Designing a nanobody against a bacterial four-helix bundle protein

The surface covered by the binder is a stretch of helices on a bacterial four-helix bundle protein, where hydrophobic side chains and small alanines lie among polar and charged residues. The binder is a 117-residue nanobody, numbered sequentially along its chain rather than by an antibody scheme. All structures and binding effects described here come from computation, not experiment.

Target sequence: MNSQKIRNFKNLRIWQESIELVEEIYRITKKFPKEELYGIVNQIRRSAVSLPSNIAEGFVRYHNKEFRQFLFIALASSAEVETQLIVSSKLKYITKQKLDELSENIDKLNRMIMTLIKRL

Starting nanobody sequence: EVQLVESGGGLVQPGGSLRLSCAASGGLSSSDVMGWFRQAPGKEREFVAAILLRNGDSAYADSVKGRFTISADNSKNTAYLQMNSLKPEDTAVYYCAKISGNRNTDWGQGTLVTVSS

A model of the two together, with the target as the first chain:
Amino acid sequence: MNSQKIRNFKNLRIWQESIELVEEIYRITKKFPKEELYGIVNQIRRSAVSLPSNIAEGFVRYHNKEFRQFLFIALASSAEVETQLIVSSKLKYITKQKLDELSENIDKLNRMIMTLIKRL
Amino acid sequence: EVQLVESGGGLVQPGGSLRLSCAASGGLSSSDVMGWFRQAPGKEREFVAAILLRNGDSAYADSVKGRFTISADNSKNTAYLQMNSLKPEDTAVYYCAKISGNRNTDWGQGTLVTVSS
């Protein structure tokens, strides 16, 4: 088990929540039309994975100034994901209800990230 | 390519106010984060405020919270920093930044704010 709990990005709620978002994005995009595999499916999955990746990379950089910068990048990535979800809803690939659910989860995640940025 | 131009800096007495503007010539995306940073002589550049353009969520350094307000007007491709209750320690060159999810960060040239009696 990891003996450096405070220094392990896997214990960060923002990392854990972002991983859950990635899992849900992969689950819902499996149902998208096959012609989108190298279109919006590829794009949204890359944007979603960028979120926990930047959180983790910033955390291991050690300095708060660098961590804050990576958290800003994560915020921008989450906005890309939400934009791509809105497009997916307008194209009828996901329901409005699913869009609203995911948008709320993204908003909660963003507020947690902003709170951390403030304390850094 | 986006170019950011800050304006609104100047000399102001303690307790005064200034409003900084950051115009983005290439436009702003709703997925961008806009930020204000500052650098006082002999010090490292430090975070001041940031806003997520998608929904207006914002964050502030503790040293400016309650005195500074960041905002954006996407129709004018401009971010703003309203600075109230200014103190001599707020004296710095203020820089605007546009931060994208692909790690692109664009910086402006800076605008000088001097708070002095």

In the starting model, the nanobody's Val33, Phe47, Ala50 and Ile99 gather around the target's Phe72. Its Arg54 forms salt bridges with target Glu82 and Asp107, and its Glu44 pairs with target Lys65. Each round alters the nanobody and compares the result with the baseline, the best design so far.

1. With p.Ala50Lys, p.Leu52Ile and p.Arg103Tyr, predicted affinity is lower, and the variant cannot be placed reliably on the target. In the baseline, Ala50 of CDR2 rests against target Phe72, and Leu52 only brushes the surface near target Leu75. Arg103 of CDR3 hydrogen-bonds to target Asn54, pairs with Glu57 and lies against Phe70 and Ile73. Lysine may suit the aromatic contact poorly, and tyrosine cannot form the salt bridge, but the effects are not separable. The baseline stays.

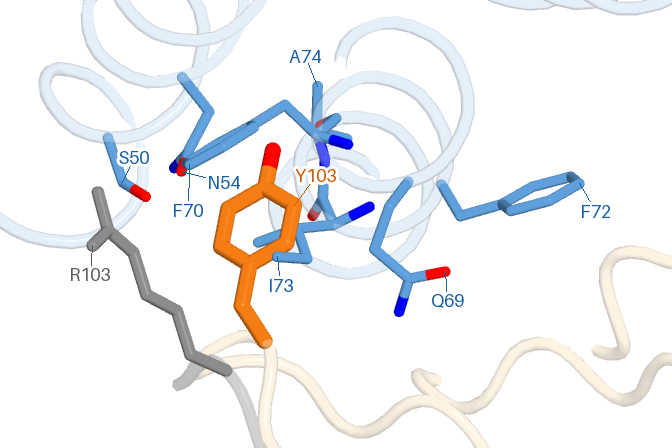
The p.Arg103Tyr variant is laid onto the earlier pose near target Asn54, Phe70 and Ile73, with the old side chain gray, the new one orange and target residues blue. Here and below, any dashes link polar atoms that lie close in one sampled model; only those that persist from model to model count as bonds in the text.

2. The pair p.Arg54Asn and p.Arg103Ile is predicted to weaken binding. Arg54 of CDR2 loses the charge that pairs with target Glu82 and Asp107, and Arg103 loses the charge that pairs with target Glu57. No dependable model of the complex emerges to show which loss matters, and neither substitution is kept.

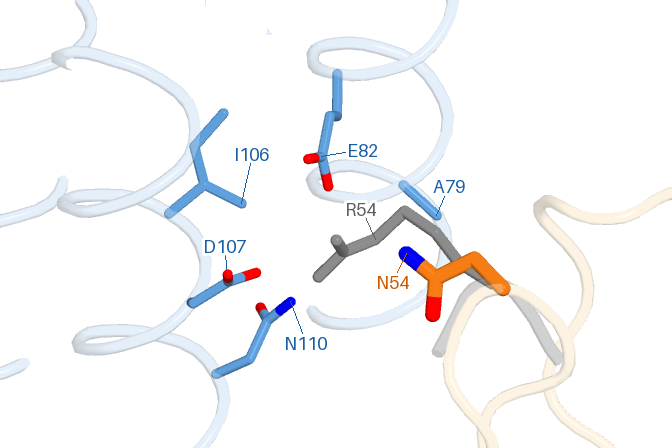
The p.Arg54Asn site is shown with target Ala79, Glu82 and Asp107.

3. On its own, p.Val33Glu is expected to reduce affinity. Val33 of CDR1 nestles against target Phe72, Leu75 and Ala76, none of which offers a partner for a carboxylate. The variant's position on the target is uncertain, but the cost of burying a charge is a likely explanation. Valine remains.

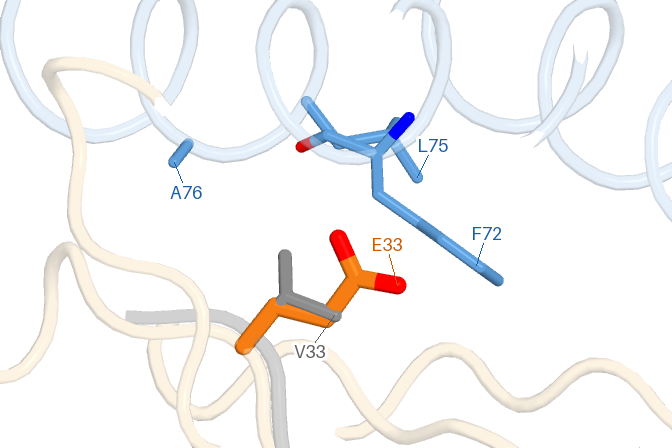
The p.Val33Glu variant is laid onto the earlier pose beside target Phe72, Leu75 and Ala76.

4. The substitution p.Gly101Thr is predicted to diminish binding and yields no trustworthy binding geometry. Gly101 of CDR3 skims target Ser50, Ile73, Ala76, Ser77 and Glu80. Such light contact need not mean spare room: a branched side chain may crowd the helix or restrict a backbone shape that glycine allows. The baseline is unchanged.

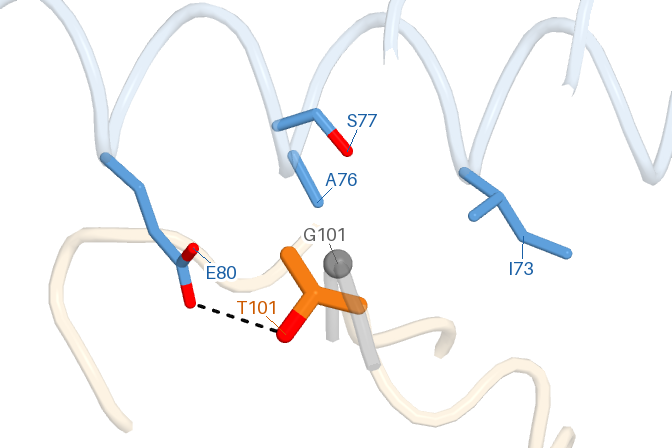
Position 101 is shown for p.Gly101Thr, with target Ile73, Ala76, Ser77 and Glu80.

5. With p.Arg54Asn alone, the modelled interface improves. The shorter, neutral side chain keeps its contact with target Ala79 but gives up the salt bridges to Glu82 and Asp107. Meanwhile, the nanobody's Leu52 settles against target Leu75 and Met114, suggesting that closer hydrophobic packing outweighs the lost ion pairs. The result also points to p.Arg103Ile as the liability in round 2. This variant becomes the baseline.

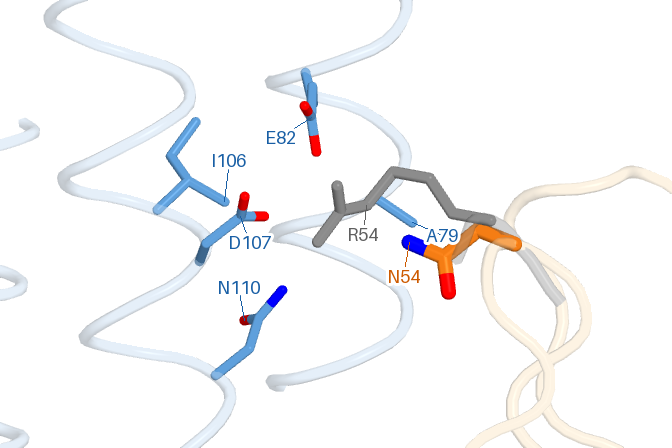
The p.Arg54Asn substitution is shown beside target Ala79, Glu82, Asp107 and Asn110.

6. Combining p.Ser58Asn with p.Gly101Arg makes predicted affinity much lower and leaves the complex poorly defined. Ser58 of CDR2 only grazes target Met114 and Lys118, whereas the backbone of Gly101 now hydrogen-bonds to target Ser77. A bulky arginine could disrupt that close approach, although a contribution from Asn58 cannot be excluded. Both substitutions are dropped.

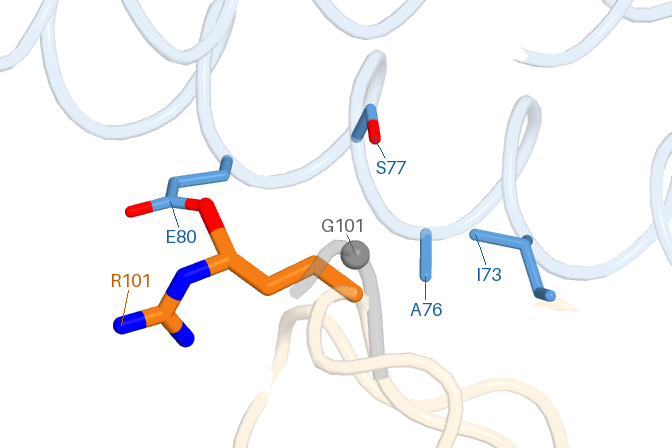
The p.Gly101Arg site is shown with target Ala76, Ser77 and Glu80.

7. The single substitution p.Arg103Gly is predicted to weaken binding greatly. Glycine removes the side chain that bonds to target Asn54 and Glu57 and covers Phe70 and Ile73, and no convincing arrangement of the two proteins results. In this baseline, the arginine appears to help anchor CDR3, and it stays.

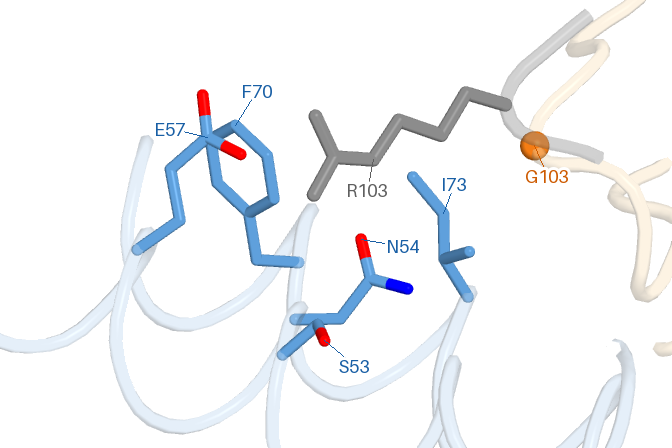
Position 103 is shown for p.Arg103Gly, with target Asn54, Glu57, Phe70 and Ile73.

8. With p.Ser31Ala, p.Ser58Tyr and p.Gly101Val, the modelled interface deteriorates sharply. Ser31 of CDR1, which lies against target Ala79 and Glu80, loses its hydroxyl, while the peripheral position 58 gains a ring. Valine puts a branched side chain where the Gly101 backbone meets target Ser77, echoing round 4. Without a reliable model, no one substitution can be blamed, and none is carried forward.

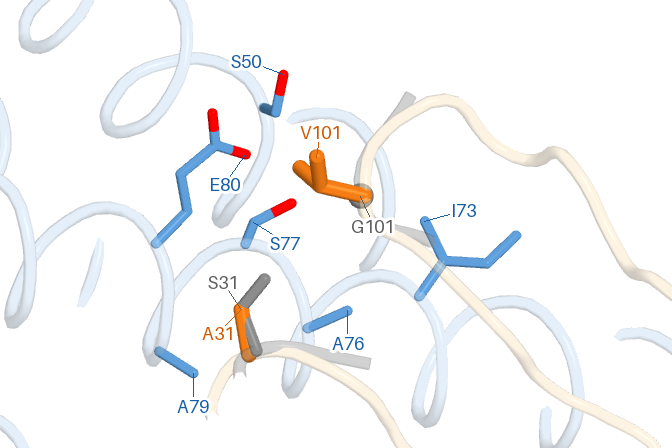
The p.Gly101Val and p.Ser31Ala sites are shown with target Ser77, Ala79 and Glu80.

9. Together, p.Ser31Phe and p.Ser58Tyr are expected to reduce affinity substantially. Two serines become large aromatics, one against target Ala79 and Glu80, the other near Met114 and Lys118. Either ring might obstruct the fit, but the variant's placement is too uncertain to tell. Tyr58 is shared with round 8, which makes it suspect without isolating it. The baseline holds.

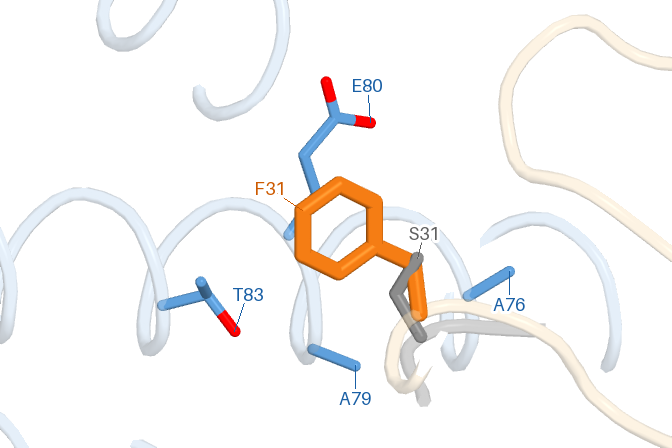
The p.Ser31Phe site is shown with target Ala76, Ala79, Glu80 and Thr83.

10. The pair p.Leu52Phe and p.Thr105Tyr is predicted to strengthen binding. Phe52 keeps the contact with target Leu75 and exchanges Met114 for Ala79 and Asn110. In CDR3, Thr105 offered a hydrogen bond to target Gln69; Tyr105 bonds to that residue's backbone and also lies against Gln69 and Ile73. The Gly101 backbone gains hydrogen bonds to target Ser50 and Glu80, while Arg103 leaves Phe70. Both rings plausibly help by covering more helical surface, though their shares are unknown. The pair enters the baseline.

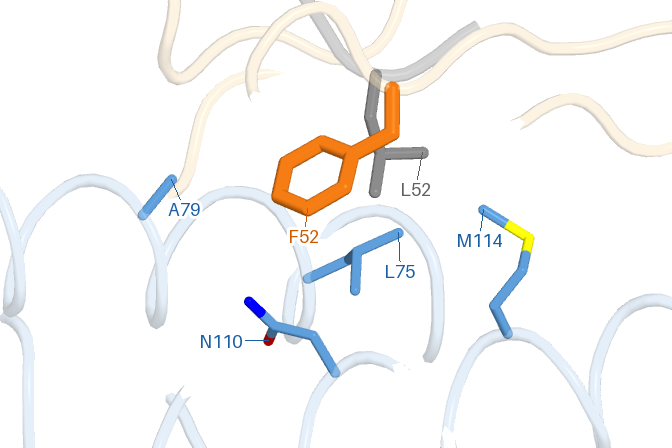
The p.Leu52Phe substitution is shown among target Leu75, Ala79, Asn110 and Met114.

11. Predicted affinity is far lower with p.Gly56Arg and p.Ser100Gly, and no well-supported complex is found. Gly56 of CDR2 has no consistent target contact, and Ser100 of CDR3 only brushes target Ile73, Ala76 and Glu80. These contacts do not explain the loss; altered loop shape is one possibility. Neither substitution is retained.

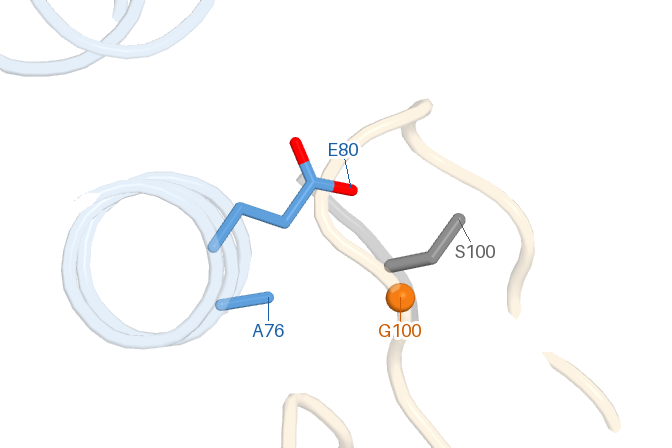
The p.Ser100Gly site is shown with target Ala76 and Glu80.

12. Applied to the current baseline, p.Arg103Gly is predicted to diminish binding markedly. Arg103 by now only grazes target Ile73, as does the glycine, so the local contacts explain little. The differences lie elsewhere: nanobody Val33, Phe52 and Asp57 lose their hold on target Phe72, Ala79 and Met114, respectively. Val33 gains Ala76, and framework residues Phe37 and Phe47 gain Phe72 and Ile117. The nanobody may be shifting into a less favorable seat. The baseline is kept.

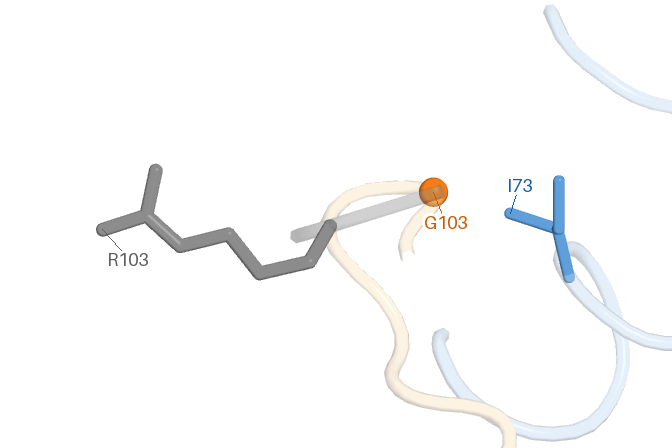
The p.Arg103Gly substitution is shown next to target Ile73.

13. The combination of p.Asp32Tyr, p.Ser100Gly and p.Arg103Gly is expected to enhance affinity. Asp32 of CDR1 had no consistent partner, whereas Tyr32 spreads over target Ala76, Ala79 and Glu80, and nanobody Ser31 gives up its contacts with the latter two. Both new glycines touch the target only lightly. The small alanines plausibly leave room for a ring, and removing a negative charge near Glu80 may also help. Since p.Arg103Gly alone fared poorly in round 12, its effect evidently depends on its companions. Tyr32 is the likeliest contributor but is not tested separately. All three join the baseline.

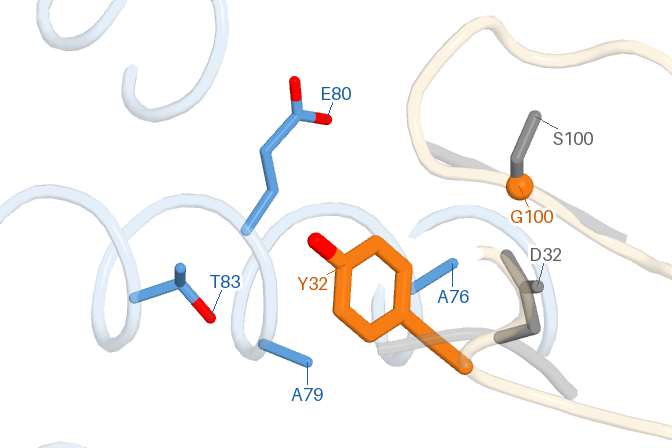
The p.Asp32Tyr and p.Ser100Gly substitutions are shown with target Ala76, Ala79, Glu80 and Thr83.

14. With p.Val33Ile, p.Gly100Ala and p.Gly103Ile, predicted affinity is much lower, and the docking is unreliable. Each substitution adds bulk: Val33 already fits against target Phe72, Leu75 and Ala76, and both glycines pass near Ile73. Crowding or a change in CDR3 shape could be responsible, but the cause is unresolved. The baseline stands.

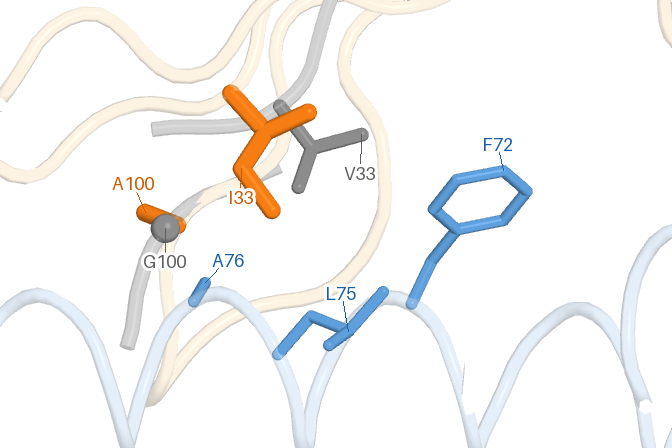
The p.Val33Ile and p.Gly100Ala sites are shown with target Phe72, Leu75 and Ala76.

15. The pair p.Ser58Ala and p.Asn102Asp leaves predicted affinity about the same. Position 58 brushes target Met114 and Lys118 before and after, and position 102 of CDR3 stays in slight contact with target Glu80. Both seem peripheral enough to tolerate these modest changes, even the added negative charge. The baseline is not replaced.

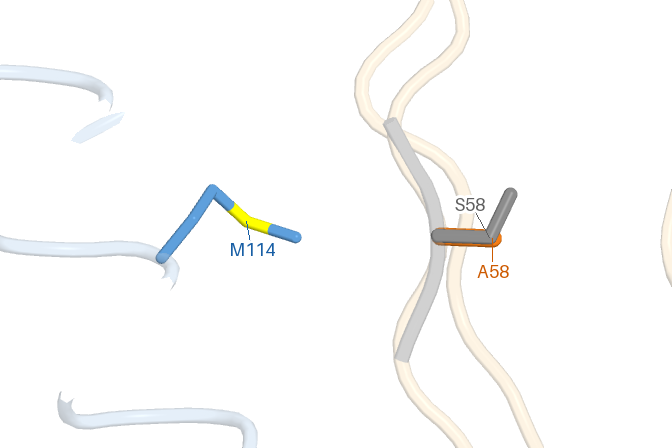
The p.Ser58Ala substitution is shown near target Met114.

16. Introducing p.Tyr32His, p.Ile99Tyr and p.Gly101Asp is predicted to weaken binding severely, with no credible placement on the target. Histidine offers a smaller, more polar ring to target Ala76, Ala79 and Glu80. Tyrosine enlarges the CDR3 side chain that fits against Phe72 and Ile73, and aspartate brings a like charge near Glu80. Any of these could contribute, and all are discarded.

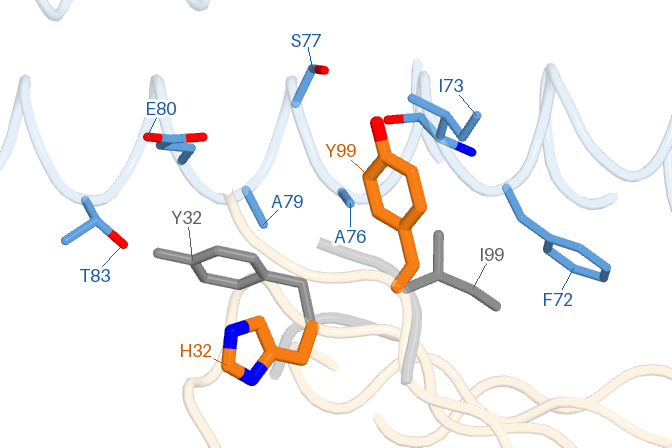
The variant with p.Ile99Tyr and p.Tyr32His is laid onto the earlier pose beside target Phe72, Ile73, Ala76, Ala79 and Glu80.

17. Under p.Phe52Thr and p.Gly101Thr, the modelled interface deteriorates greatly and its geometry becomes uncertain. Threonine is probably too small to replace the ring spanning target Leu75, Ala79 and Asn110. At position 101, it again adds a side chain near target Ser77 and Glu80, as in round 4. Both may matter, and the baseline remains.

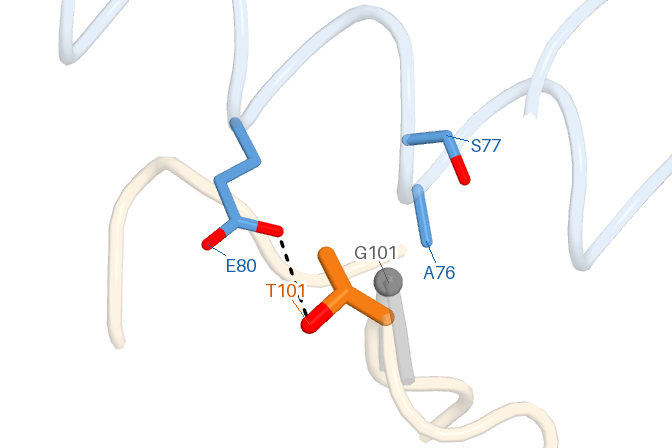
Position 101 is shown for p.Gly101Thr, with target Ala76, Ser77 and Glu80.

18. With p.Ile99Val and p.Gly100Ser, predicted binding is essentially unchanged. Valine preserves the hydrophobic contacts with target Phe72 and Ile73, and serine, like glycine, just brushes Ile73 and Ala76. This suggests that Gly100 is not essential to the gain in round 13. The baseline is retained.

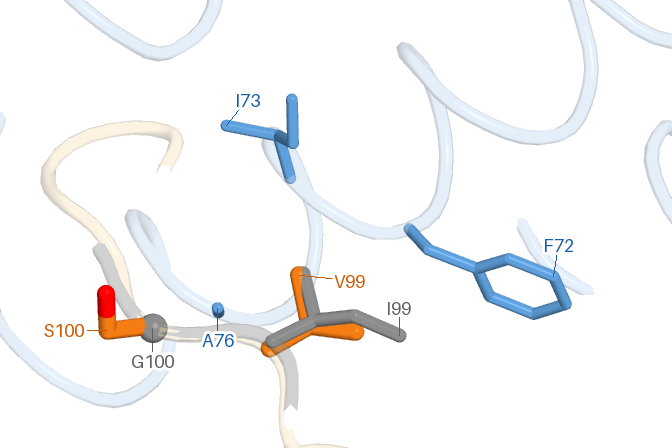
The p.Ile99Val and p.Gly100Ser substitutions are shown with target Phe72, Ile73 and Ala76.

The best design is that of round 13, carrying p.Asp32Tyr, p.Leu52Phe, p.Arg54Asn, p.Ser100Gly, p.Arg103Gly and p.Thr105Tyr. Its predicted affinity is far higher than that of the starting nanobody, although confidence in its modelled interface is only moderate.

Final nanobody sequence: EVQLVESGGGLVQPGGSLRLSCAASGGLSSSYVMGWFRQAPGKEREFVAAIFLNNGDSAYADSVKGRFTISADNSKNTAYLQMNSLKPEDTAVYYCAKIGGNGNYDWGQGTLVTVSS

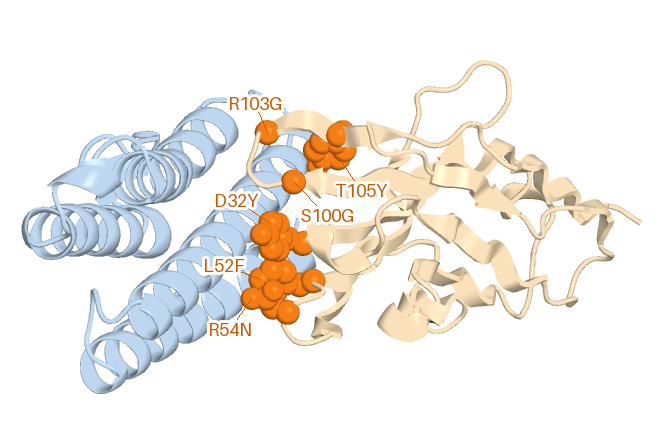
The whole final complex is shown with the target pale blue, the nanobody pale orange and the side chains that differ from the start as orange spheres.

For this target, the predictions favor a close hydrophobic fit around its Phe72, supplied by nanobody Val33, Phe47, Ala50 and a branched aliphatic residue, isoleucine or valine, at position 99. Around that center they favor aromatic rings, each introduced alongside other substitutions: Tyr32 over target Ala76, Ala79 and Glu80; Phe52 over Leu75, Ala79 and Asn110; and Tyr105 against Gln69 and Ile73. At the margins, nanobody Glu44 and Asp57 pair with target Lys65 and Lys118, though neither is tested by substitution. At position 54, neutral asparagine is preferred to arginine despite the lost salt bridges.

The predictions argue against a negative charge at nanobody position 33 and against replacing Gly101, since every variant with a side chain there fares worse. Bulk at positions 31 and 58 warrants caution, although it is tested only in combinations. Arg103 is best left in place unless its surroundings change too: glycine there is favored only in the company of the other substitutions of round 13.